# Fitting a Nanobody to a BppU N-Terminal Domain Protein

The surface this nanobody covers is made of strands, loops and short helical stretches, with many acidic side chains and a scattering of hydrophobic and basic ones. It belongs to a BppU N-terminal domain-containing protein from Streptosporangiaceae.

The target sequence, possibly a single domain of that protein: MAQLLKLRLIEGNDDTVELAITRNGAAVPLADADIELLLKTTEYQTDDDAVLLSRDGGEITVTDADAGLAEATLDGSLITADLTWWRCDVIDAGARHTALYGDLEVTNV

The starting nanobody: QVQLVESGGGLVQPGGSLRLSCAASGSLLSFRTVGWYRQAPGEQRESVASMKLLGITDYADSVKGRFTISRDNAKNTVALQMNSLKPEDTAVYYCHALRVRDGVETDYWGQGTQVTVSS

A model of the two together, with the target as the first chain:
Amino acid sequence: MAQLLKLRLIEGNDDTVELAITRNGAAVPLADADIELLLKTTEYQTDDDAVLLSRDGGEITVTDADAGLAEATLDGSLITADLTWWRCDVIDAGARHTALYGDLEVTNV
Amino acid sequence: QVQLVESGGGLVQPGGSLRLSCAASGSLLSFRTVGWYRQAPGEQRESVASMKLLGITDYADSVKGRFTISRDNAKNTVALQMNSLKPEDTAVYYCHALRVRDGVETDYWGQGTQVTVSS
Repeated sequence: MAQLLKLRLIEGNDDTVELAITRNGAAVPLADADIELLLKTTEYQTDDDAVLLSRDGGEITVTDADAGLAEATLDGSLITADLTWWRCDVIDAGARHTALYGDLEVTNV
Repeated sequence: QVQLVESGGGLVQPGGSLRLSCAASGSLLSFRTVGWYRQAPGEQRESVASMKLLGITDYADSVKGRFTISRDNAKNTVALQMNSLKPEDTAVYYCHALRVRDGVETDYWGQGTQVTVSS
């Protein structure tokens, strides 16, 4: 079951988002998985219009595969105040599962 | 579904400058790589400049120091500033974007814009 989690970022700041990937309360092994992080202007924005980061693209690094831990590197130019939603998917052996999702609050300070 | 539209080509004298721009119908931030290729008559299409999502750039040796790729996230455009142009830069220049998702690589190409460097 995917976990609902609010994510808070500051507009224009470089940031690292730590991802703890679980399924049914247990860590998901990440050794062979791709991971996608999508930042969206609304929940209903299509994925083709989202900011898309991935492990295969080099934007997400697995920090502890057995523990389901990864980090996403966000250049500040990607973080804008019109983003309101986010989703993290795990892709393993051709199967896609959403692990994390929720409200994204980007503050313009 | 994704459309790329180039602009800014034309005729220029050697030593001159041009700025190419590429507008996209979908978010450029959904692509692994965006960039520019060129093709002269009778030659194969070659990479000129590219930019990854996190801003890492790569240039063909023949254009290093003269061309600069940039991305404007607010306008959803990618540009190529071309300085110190030479006759050998004469080609059709294509905007290119690479999307990689679900193990599938998809290349998107613009229609091309002609750049002619001639006295």

All structures here, and all verdicts on whether a change helps or harms binding, are computed rather than measured. Each variant is made from the current lead and compared with it. Residues are numbered sequentially, not by an antibody scheme, and CDR1, CDR2 and CDR3 are the binder's recognition loops.

## 1. Leucine 54 to glutamate

Q: The starting binder has no reliable placement on the target, so Leu54 in CDR2 has no known partners. If you change leucine 54 to glutamate, what do you anticipate?

A: A predicted decline. The variant cannot be placed reliably either, so contacts offer no explanation. The starting design remains the lead.

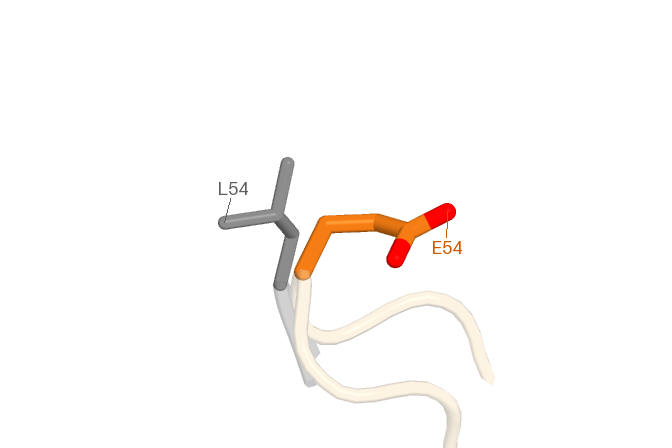
Leucine 54 (gray) to glutamate (orange), with the old binder laid onto the new pose; target residues, blue in other close-ups, are too distant to appear. Each close-up shows one of several predicted models, with close polar atoms joined by dashes; the discussion ignores those that don't recur across predictions.

## 2. Arginine 32 to isoleucine

Q: The binder's Arg32, in CDR1, likewise has no contacts we can trust. What's the likely effect of changing arginine 32 to isoleucine?

A: Likely a large gain in binding, and this becomes the current lead. The binder now settles into a definite position, with Ile32 against target Gly57. Glycine leaves its backbone exposed, and a compact side chain probably fits there better than a long, charged one.

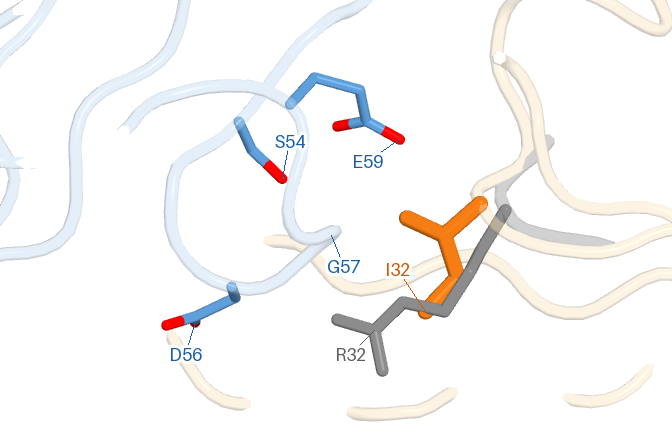
Arginine 32 to isoleucine, with target Ser54, Asp56, Gly57 and Glu59.

## 3. Arginine 101 to lysine

Q: In CDR3, Arg101 forms salt bridges with target Glu36 and Asp47, rests on Asp47 and Leu52, and lies near the target's Arg87 and Arg96. Is changing arginine 101 to lysine at least as good as keeping it?

A: No, it is predicted to fall far short, with no dependable placement. Positive charge alone seems insufficient: arginine's broad, flat tip may be needed to span both acids.

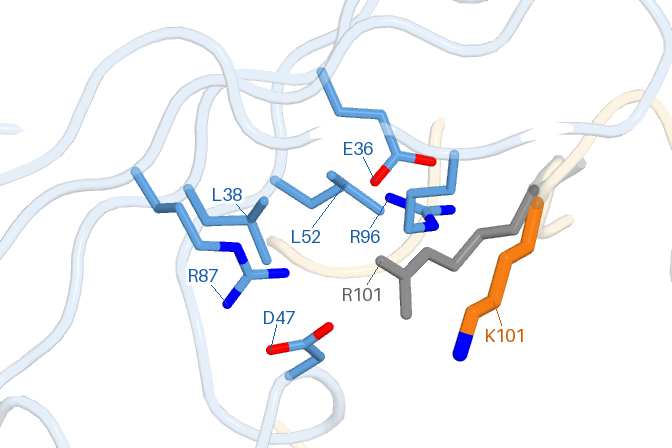
Arginine 101 to lysine, overlaid on the earlier pose, with target Glu36, Asp47 and Leu52.

## 4. Aspartate 102 to arginine

Q: Next along CDR3, Asp102 makes a salt bridge with target Arg96. What would you expect from changing aspartate 102 to arginine?

A: A steep decline in predicted binding. The complex loses its defined arrangement, plausibly because attraction to Arg96 turns into repulsion. Even an acidic surface has positive spots.

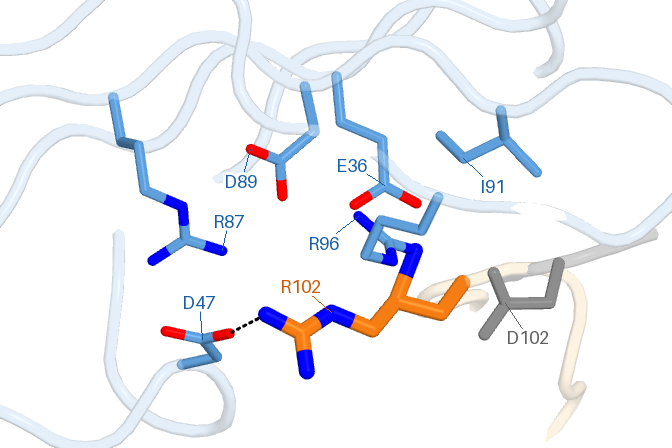
Aspartate 102 to arginine, with target Glu36, Arg87 and Arg96.

## 5. Serine 30 to lysine

Q: Ser30 in CDR1 hydrogen-bonds to the backbone of target Asp48. What is likely to follow from changing serine 30 to lysine?

A: A large predicted loss, and the binder's position becomes uncertain. Lysine might seem suited to acidic neighbours, but it is probably too long for a site so near the target backbone.

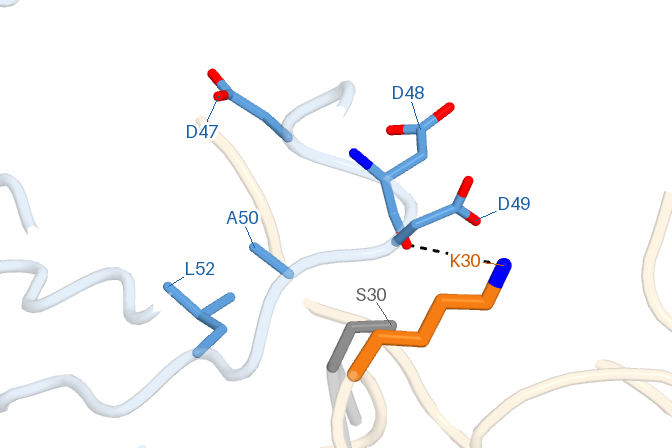
Serine 30 to lysine, with target Asp47, Asp48 and Asp49.

## 6. Valine 100 to proline

Q: Val100 in CDR3 only grazes target Glu36 and Asp56. We need a binder at least as good as the current lead. Does valine 100 to proline clear that bar?

A: No, the prediction puts it far below, without a settled placement. Proline restricts the backbone and may distort the loop that presents the binder's Arg101 and Asp102.

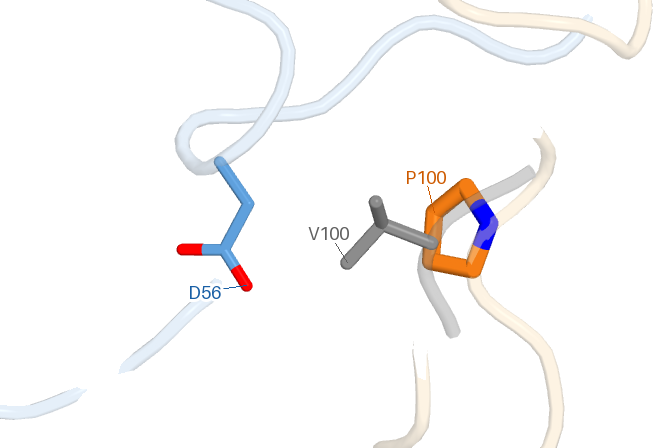
Valine 100 to proline, overlaid on the earlier pose, with target Asp56.

## 7. Serine 30 to methionine

Q: The lead still has Ser30 bonded to the backbone of target Asp48. If you try serine 30 to methionine, what do you anticipate?

A: A sharp computed decline, again with no reliable complex. Methionine is uncharged, so lysine's charge is unlikely to be the whole problem. Both add bulk and remove the hydroxyl.

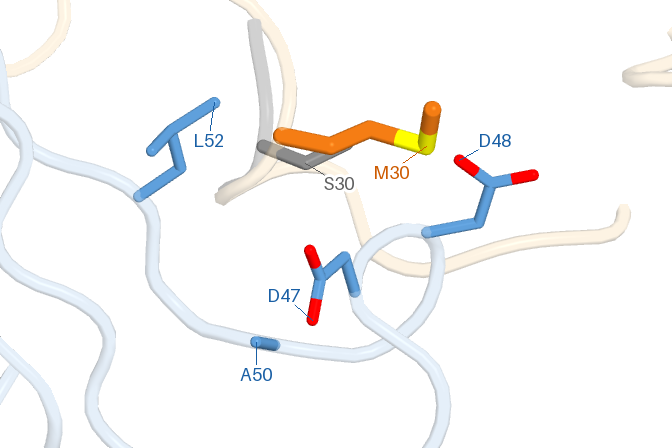
Serine 30 to methionine, overlaid on the earlier pose, with target Asp47, Asp48 and Leu52.

## 8. Isoleucine 32 to valine

Q: The binder's Ile32 lies against target Gly57. What's the likely effect of isoleucine 32 to valine?

A: A predicted gain, and this variant becomes the current lead. Val32 keeps the same contact with one carbon fewer. The order of valine, then isoleucine, then arginine suggests that space here is limited.

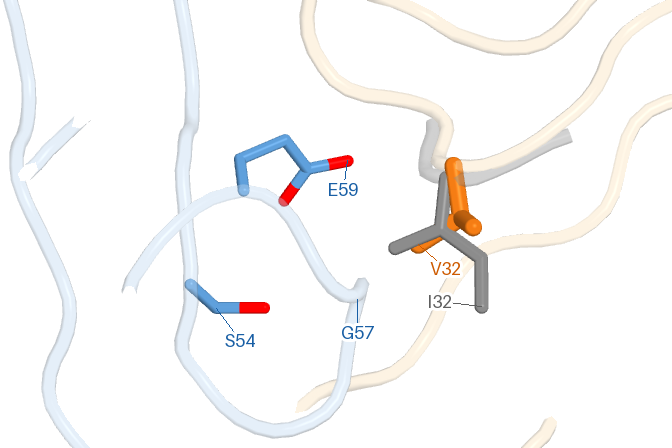
Isoleucine 32 to valine, with target Ser54, Gly57 and Glu59.

## 9. Serine 30 to leucine

Q: In this new lead, Ser30 retains its bond to the backbone of target Asp48. Does serine 30 to leucine measure up?

A: No, it is expected to bind far less well, and its placement is unresolved. Lysine, methionine and leucine all point to crowding, loss of the hydrogen bond, or both.

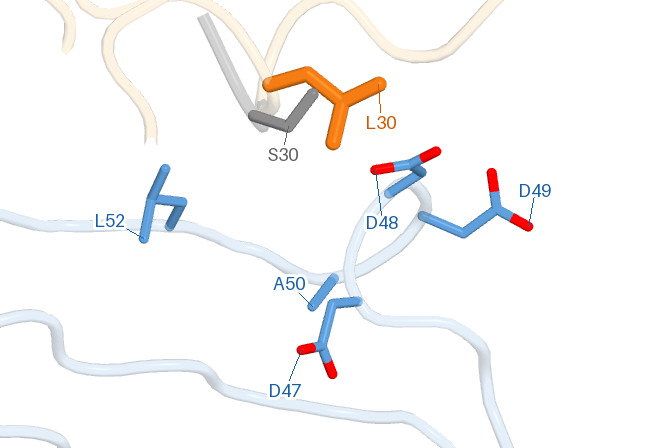
Serine 30 to leucine, with target Asp48, Ala50 and Leu52.

## 10. Leucine 53 to isoleucine

Q: The binder's Leu53, in CDR2, nestles against the target's own Leu53, Glu59 and Leu78. What would you expect from leucine 53 to isoleucine?

A: A large decline in modelled binding. Isoleucine touches the same residues, so the contacts do not explain it. Perhaps branching closer to the backbone spoils the fit.

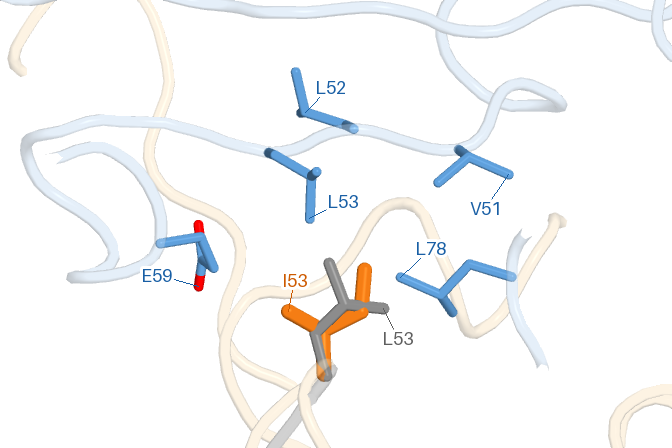
Binder leucine 53 to isoleucine, with target Leu53, Glu59 and Leu78.

## 11. Leucine 29 to methionine

Q: Leu29 in CDR1 sits against target Val51 and Leu78, and its backbone hydrogen-bonds to that of target Leu52. What is leucine 29 to methionine likely to do?

A: It lowers predicted binding. All those contacts survive, leaving the cause unclear, though flexible methionine may fill this hydrophobic patch less snugly.

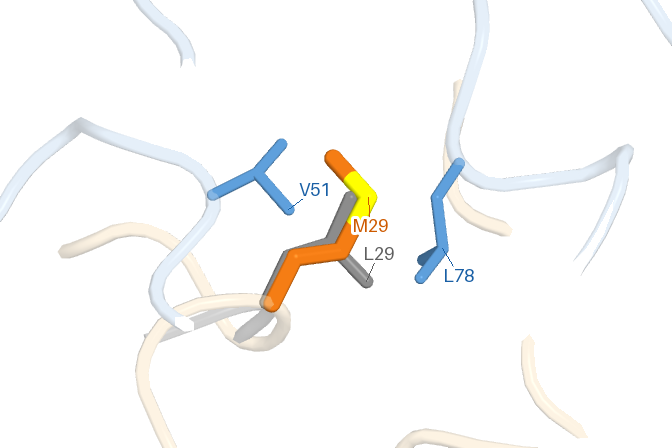
Leucine 29 to methionine, with target Val51 and Leu78.

## 12. Aspartate 102 to alanine

Q: The binder's Asp102 still pairs with target Arg96. Does aspartate 102 to alanine at least match the current lead?

A: No, it falls far short in the prediction, and no clear binding position emerges. Alanine introduces no repulsion, which suggests that the salt bridge itself matters.

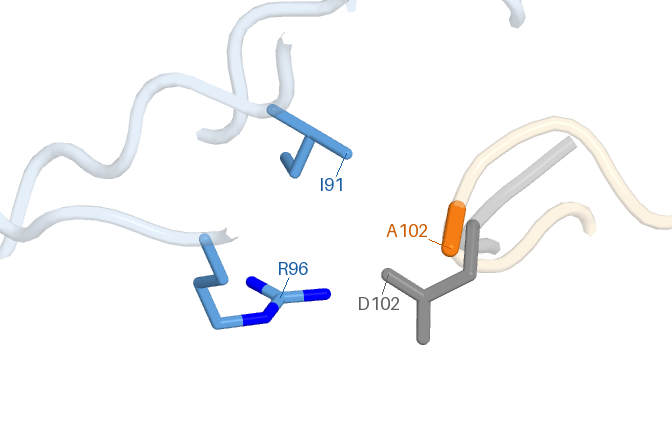
Aspartate 102 to alanine, overlaid on the earlier pose, with target Ile91 and Arg96.

## 13. Leucine 53 to glycine

Q: Return to the binder's Leu53, against target Leu53, Glu59 and Leu78. If you try leucine 53 to glycine, what do you anticipate?

A: A severe predicted decline, with no trustworthy placement. Glycine removes the side chain and may loosen CDR2. Taken with the isoleucine result, this implies that both leucine's bulk and its shape count.

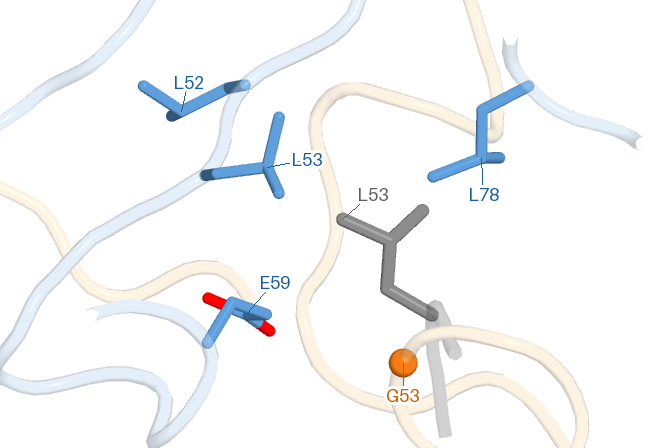
Binder leucine 53 to glycine, overlaid on the earlier pose, with target Leu53, Glu59 and Leu78.

## 14. Glycine 103 to arginine

Q: Gly103 in CDR3 just brushes target Asp56. What's the likely effect of glycine 103 to arginine?

A: A large predicted gain, making this the current lead. Arg103 forms a salt bridge with target Asp56, hydrogen-bonds to the backbone of Asp32, and lies along Ala33, Asp34 and Ile91. Its length and charge probably let it use surface that glycine leaves empty. Meanwhile, binder Asp102 gains a backbone hydrogen bond to target Glu36. Binder Ser30 loses its bond to target Asp48, hinting that small size matters more at position 30 than that bond does.

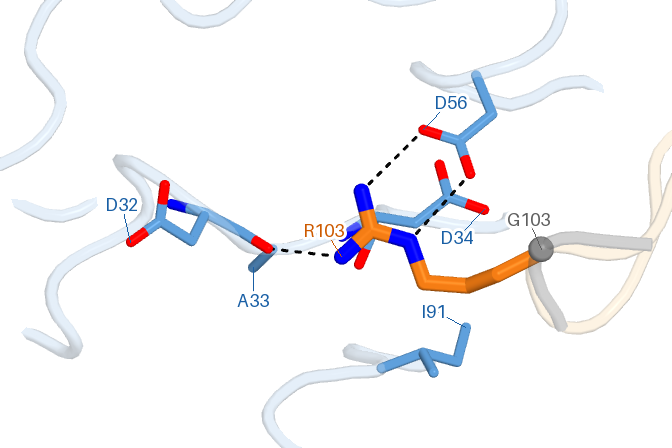
Glycine 103 to arginine, with target Asp32, Ala33, Asp34, Asp56 and Ile91.

## 15. Valine 100 to arginine

Q: The binder's Val100 now rests against target Asp56. Does valine 100 to arginine clear the bar set by the current lead?

A: No, predicted binding is far weaker. Arg100 still touches Asp56 and hydrogen-bonds to its backbone, but makes no salt bridge. Binder Ser30 and Arg99 pick up contacts with target Asp48, and the two Leu53 residues meet, while binder Val32 leaves target Gly57. Added contacts need not mean a better fit. Like proline, arginine may disturb how the loop sits.

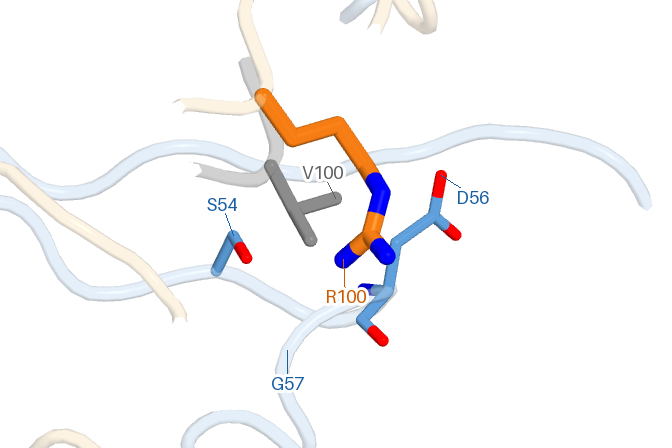
Valine 100 to arginine, with target Ser54, Asp56 and Gly57.

## 16. Leucine 29 to glutamate

Q: The binder's Leu29 keeps its contacts with target Val51 and Leu78 and its backbone bond to Leu52. What would you expect from leucine 29 to glutamate?

A: A large computed decline, and the binder no longer docks convincingly. Burying a charge against hydrophobic side chains is probably costly, which fits the milder loss with methionine.

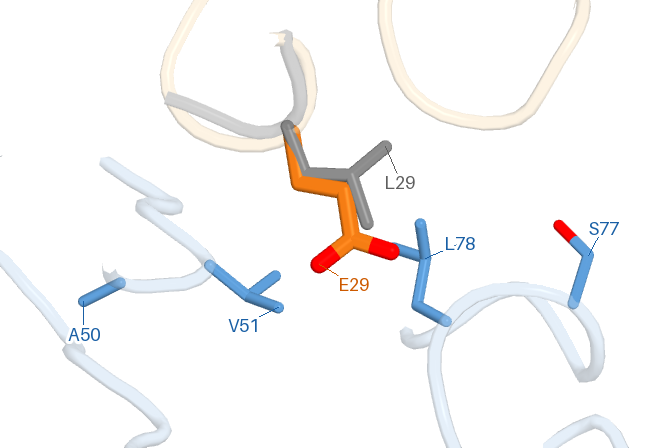
Leucine 29 to glutamate, overlaid on the earlier pose, with target Val51 and Leu78.

## 17. Arginine 103 to histidine

Q: The binder's Arg103 reaches target Asp32, Ala33, Asp34 and Ile91 while pairing with Asp56. What is arginine 103 to histidine likely to do?

A: It weakens predicted binding. His103 keeps only the Asp34 contact and a hydrogen bond to Asp56. The two Leu53 residues touch, but binder Asp102 loses its backbone bond to target Glu36. Shorter and mostly neutral, histidine probably lacks both the reach and the charge.

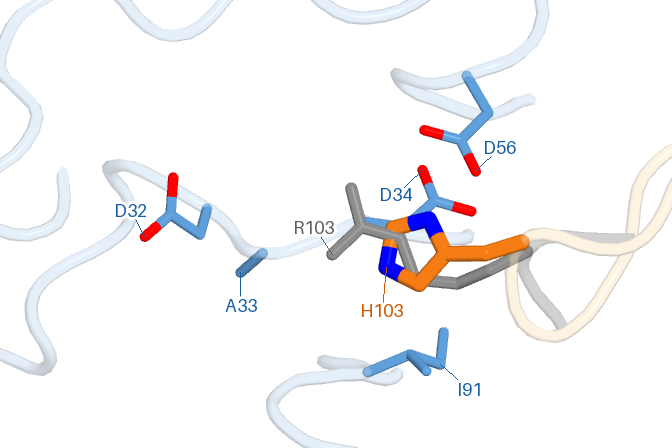
Arginine 103 to histidine, with target Asp32, Asp34, Asp56 and Ile91.

## 18. Arginine 103 to lysine

Q: The lead's Arg103 spans the same site, from target Asp32 to Asp56. Does arginine 103 to lysine give a binder at least as good?

A: No, it is predicted to fall short. Lysine keeps the salt bridge, the bond to Asp32 and most of the packing, but misses target Ala33. The Leu53 pair again meets, and binder Asp102 comes near the like-charged target Glu36. That repulsion and lysine's narrower tip may account for the loss.

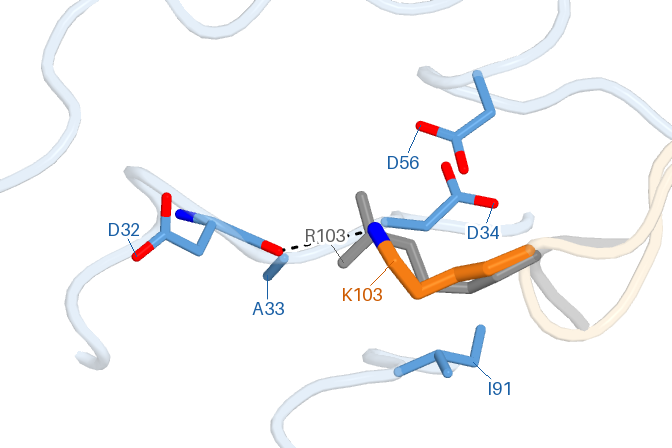
Arginine 103 to lysine, with target Asp32, Ala33, Asp34 and Asp56.

## 19. Leucine 54 to proline

Q: In the current lead, Leu54 of CDR2 lies against target Glu59 and Thr73. If you try leucine 54 to proline, what do you anticipate?

A: A large drop in predicted binding. Pro54 loses both partners and only skims target Asp75 and Ser77. Its short, rigid ring probably cannot cover the same surface and may reshape the loop.

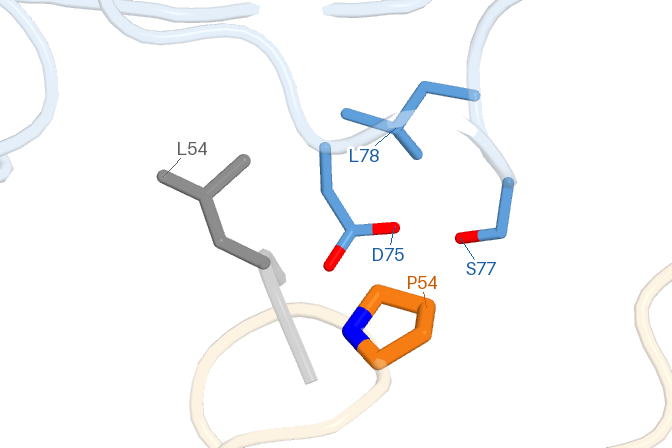
Leucine 54 to proline, with the old binder laid onto the new pose, beside target Asp75, Ser77 and Leu78.

## What this target wants from a binder

The best design is variant 14, predicted to bind far better than the start. It carries arginine 32 to valine, reached by way of isoleucine, and glycine 103 to arginine.

Its sequence: QVQLVESGGGLVQPGGSLRLSCAASGSLLSFVTVGWYRQAPGEQRESVASMKLLGITDYADSVKGRFTISRDNAKNTVALQMNSLKPEDTAVYYCHALRVRDRVETDYWGQGTQVTVSS

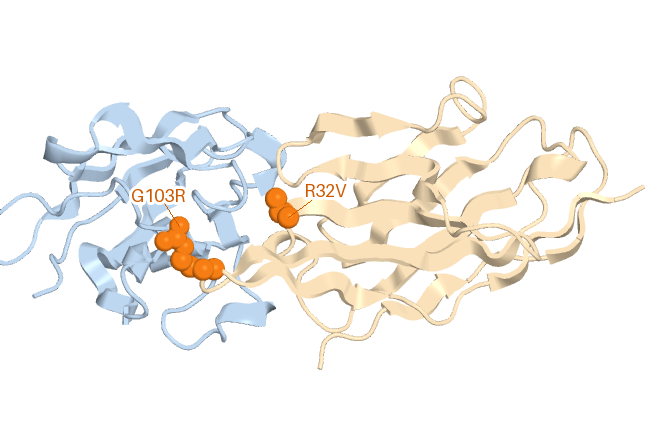
The final complex, with the target pale blue, the binder pale orange, and the changed Val32 and Arg103 side chains as orange spheres.

In CDR1 and CDR2, the predictions favor closely fitted hydrophobic side chains: leucine at 29 against target Val51 and Leu78, valine at 32 against Gly57, and leucines at 53 and 54 over Glu59, Thr73 and Leu78. Binder Ser27 also touches target Asp49, and framework Asn73 bonds to the backbone of target Ser77, though neither is tested here.

In CDR3, they favor precisely placed charges: arginine at 101 for target Glu36 and Asp47, aspartate at 102 for Arg96, and arginine at 103 for Asp56, with valine retained at 100. The binder's untested Arg99 adds a salt bridge to target Asp48.

The predictions argue against bulk at binder position 30, glutamate at 29 or 54, proline at 54 or 100, and positive charge added simply because the target is acidic. Even close substitutes, such as lysine for arginine at 101 or 103 and isoleucine for leucine at 53, are predicted to cost binding.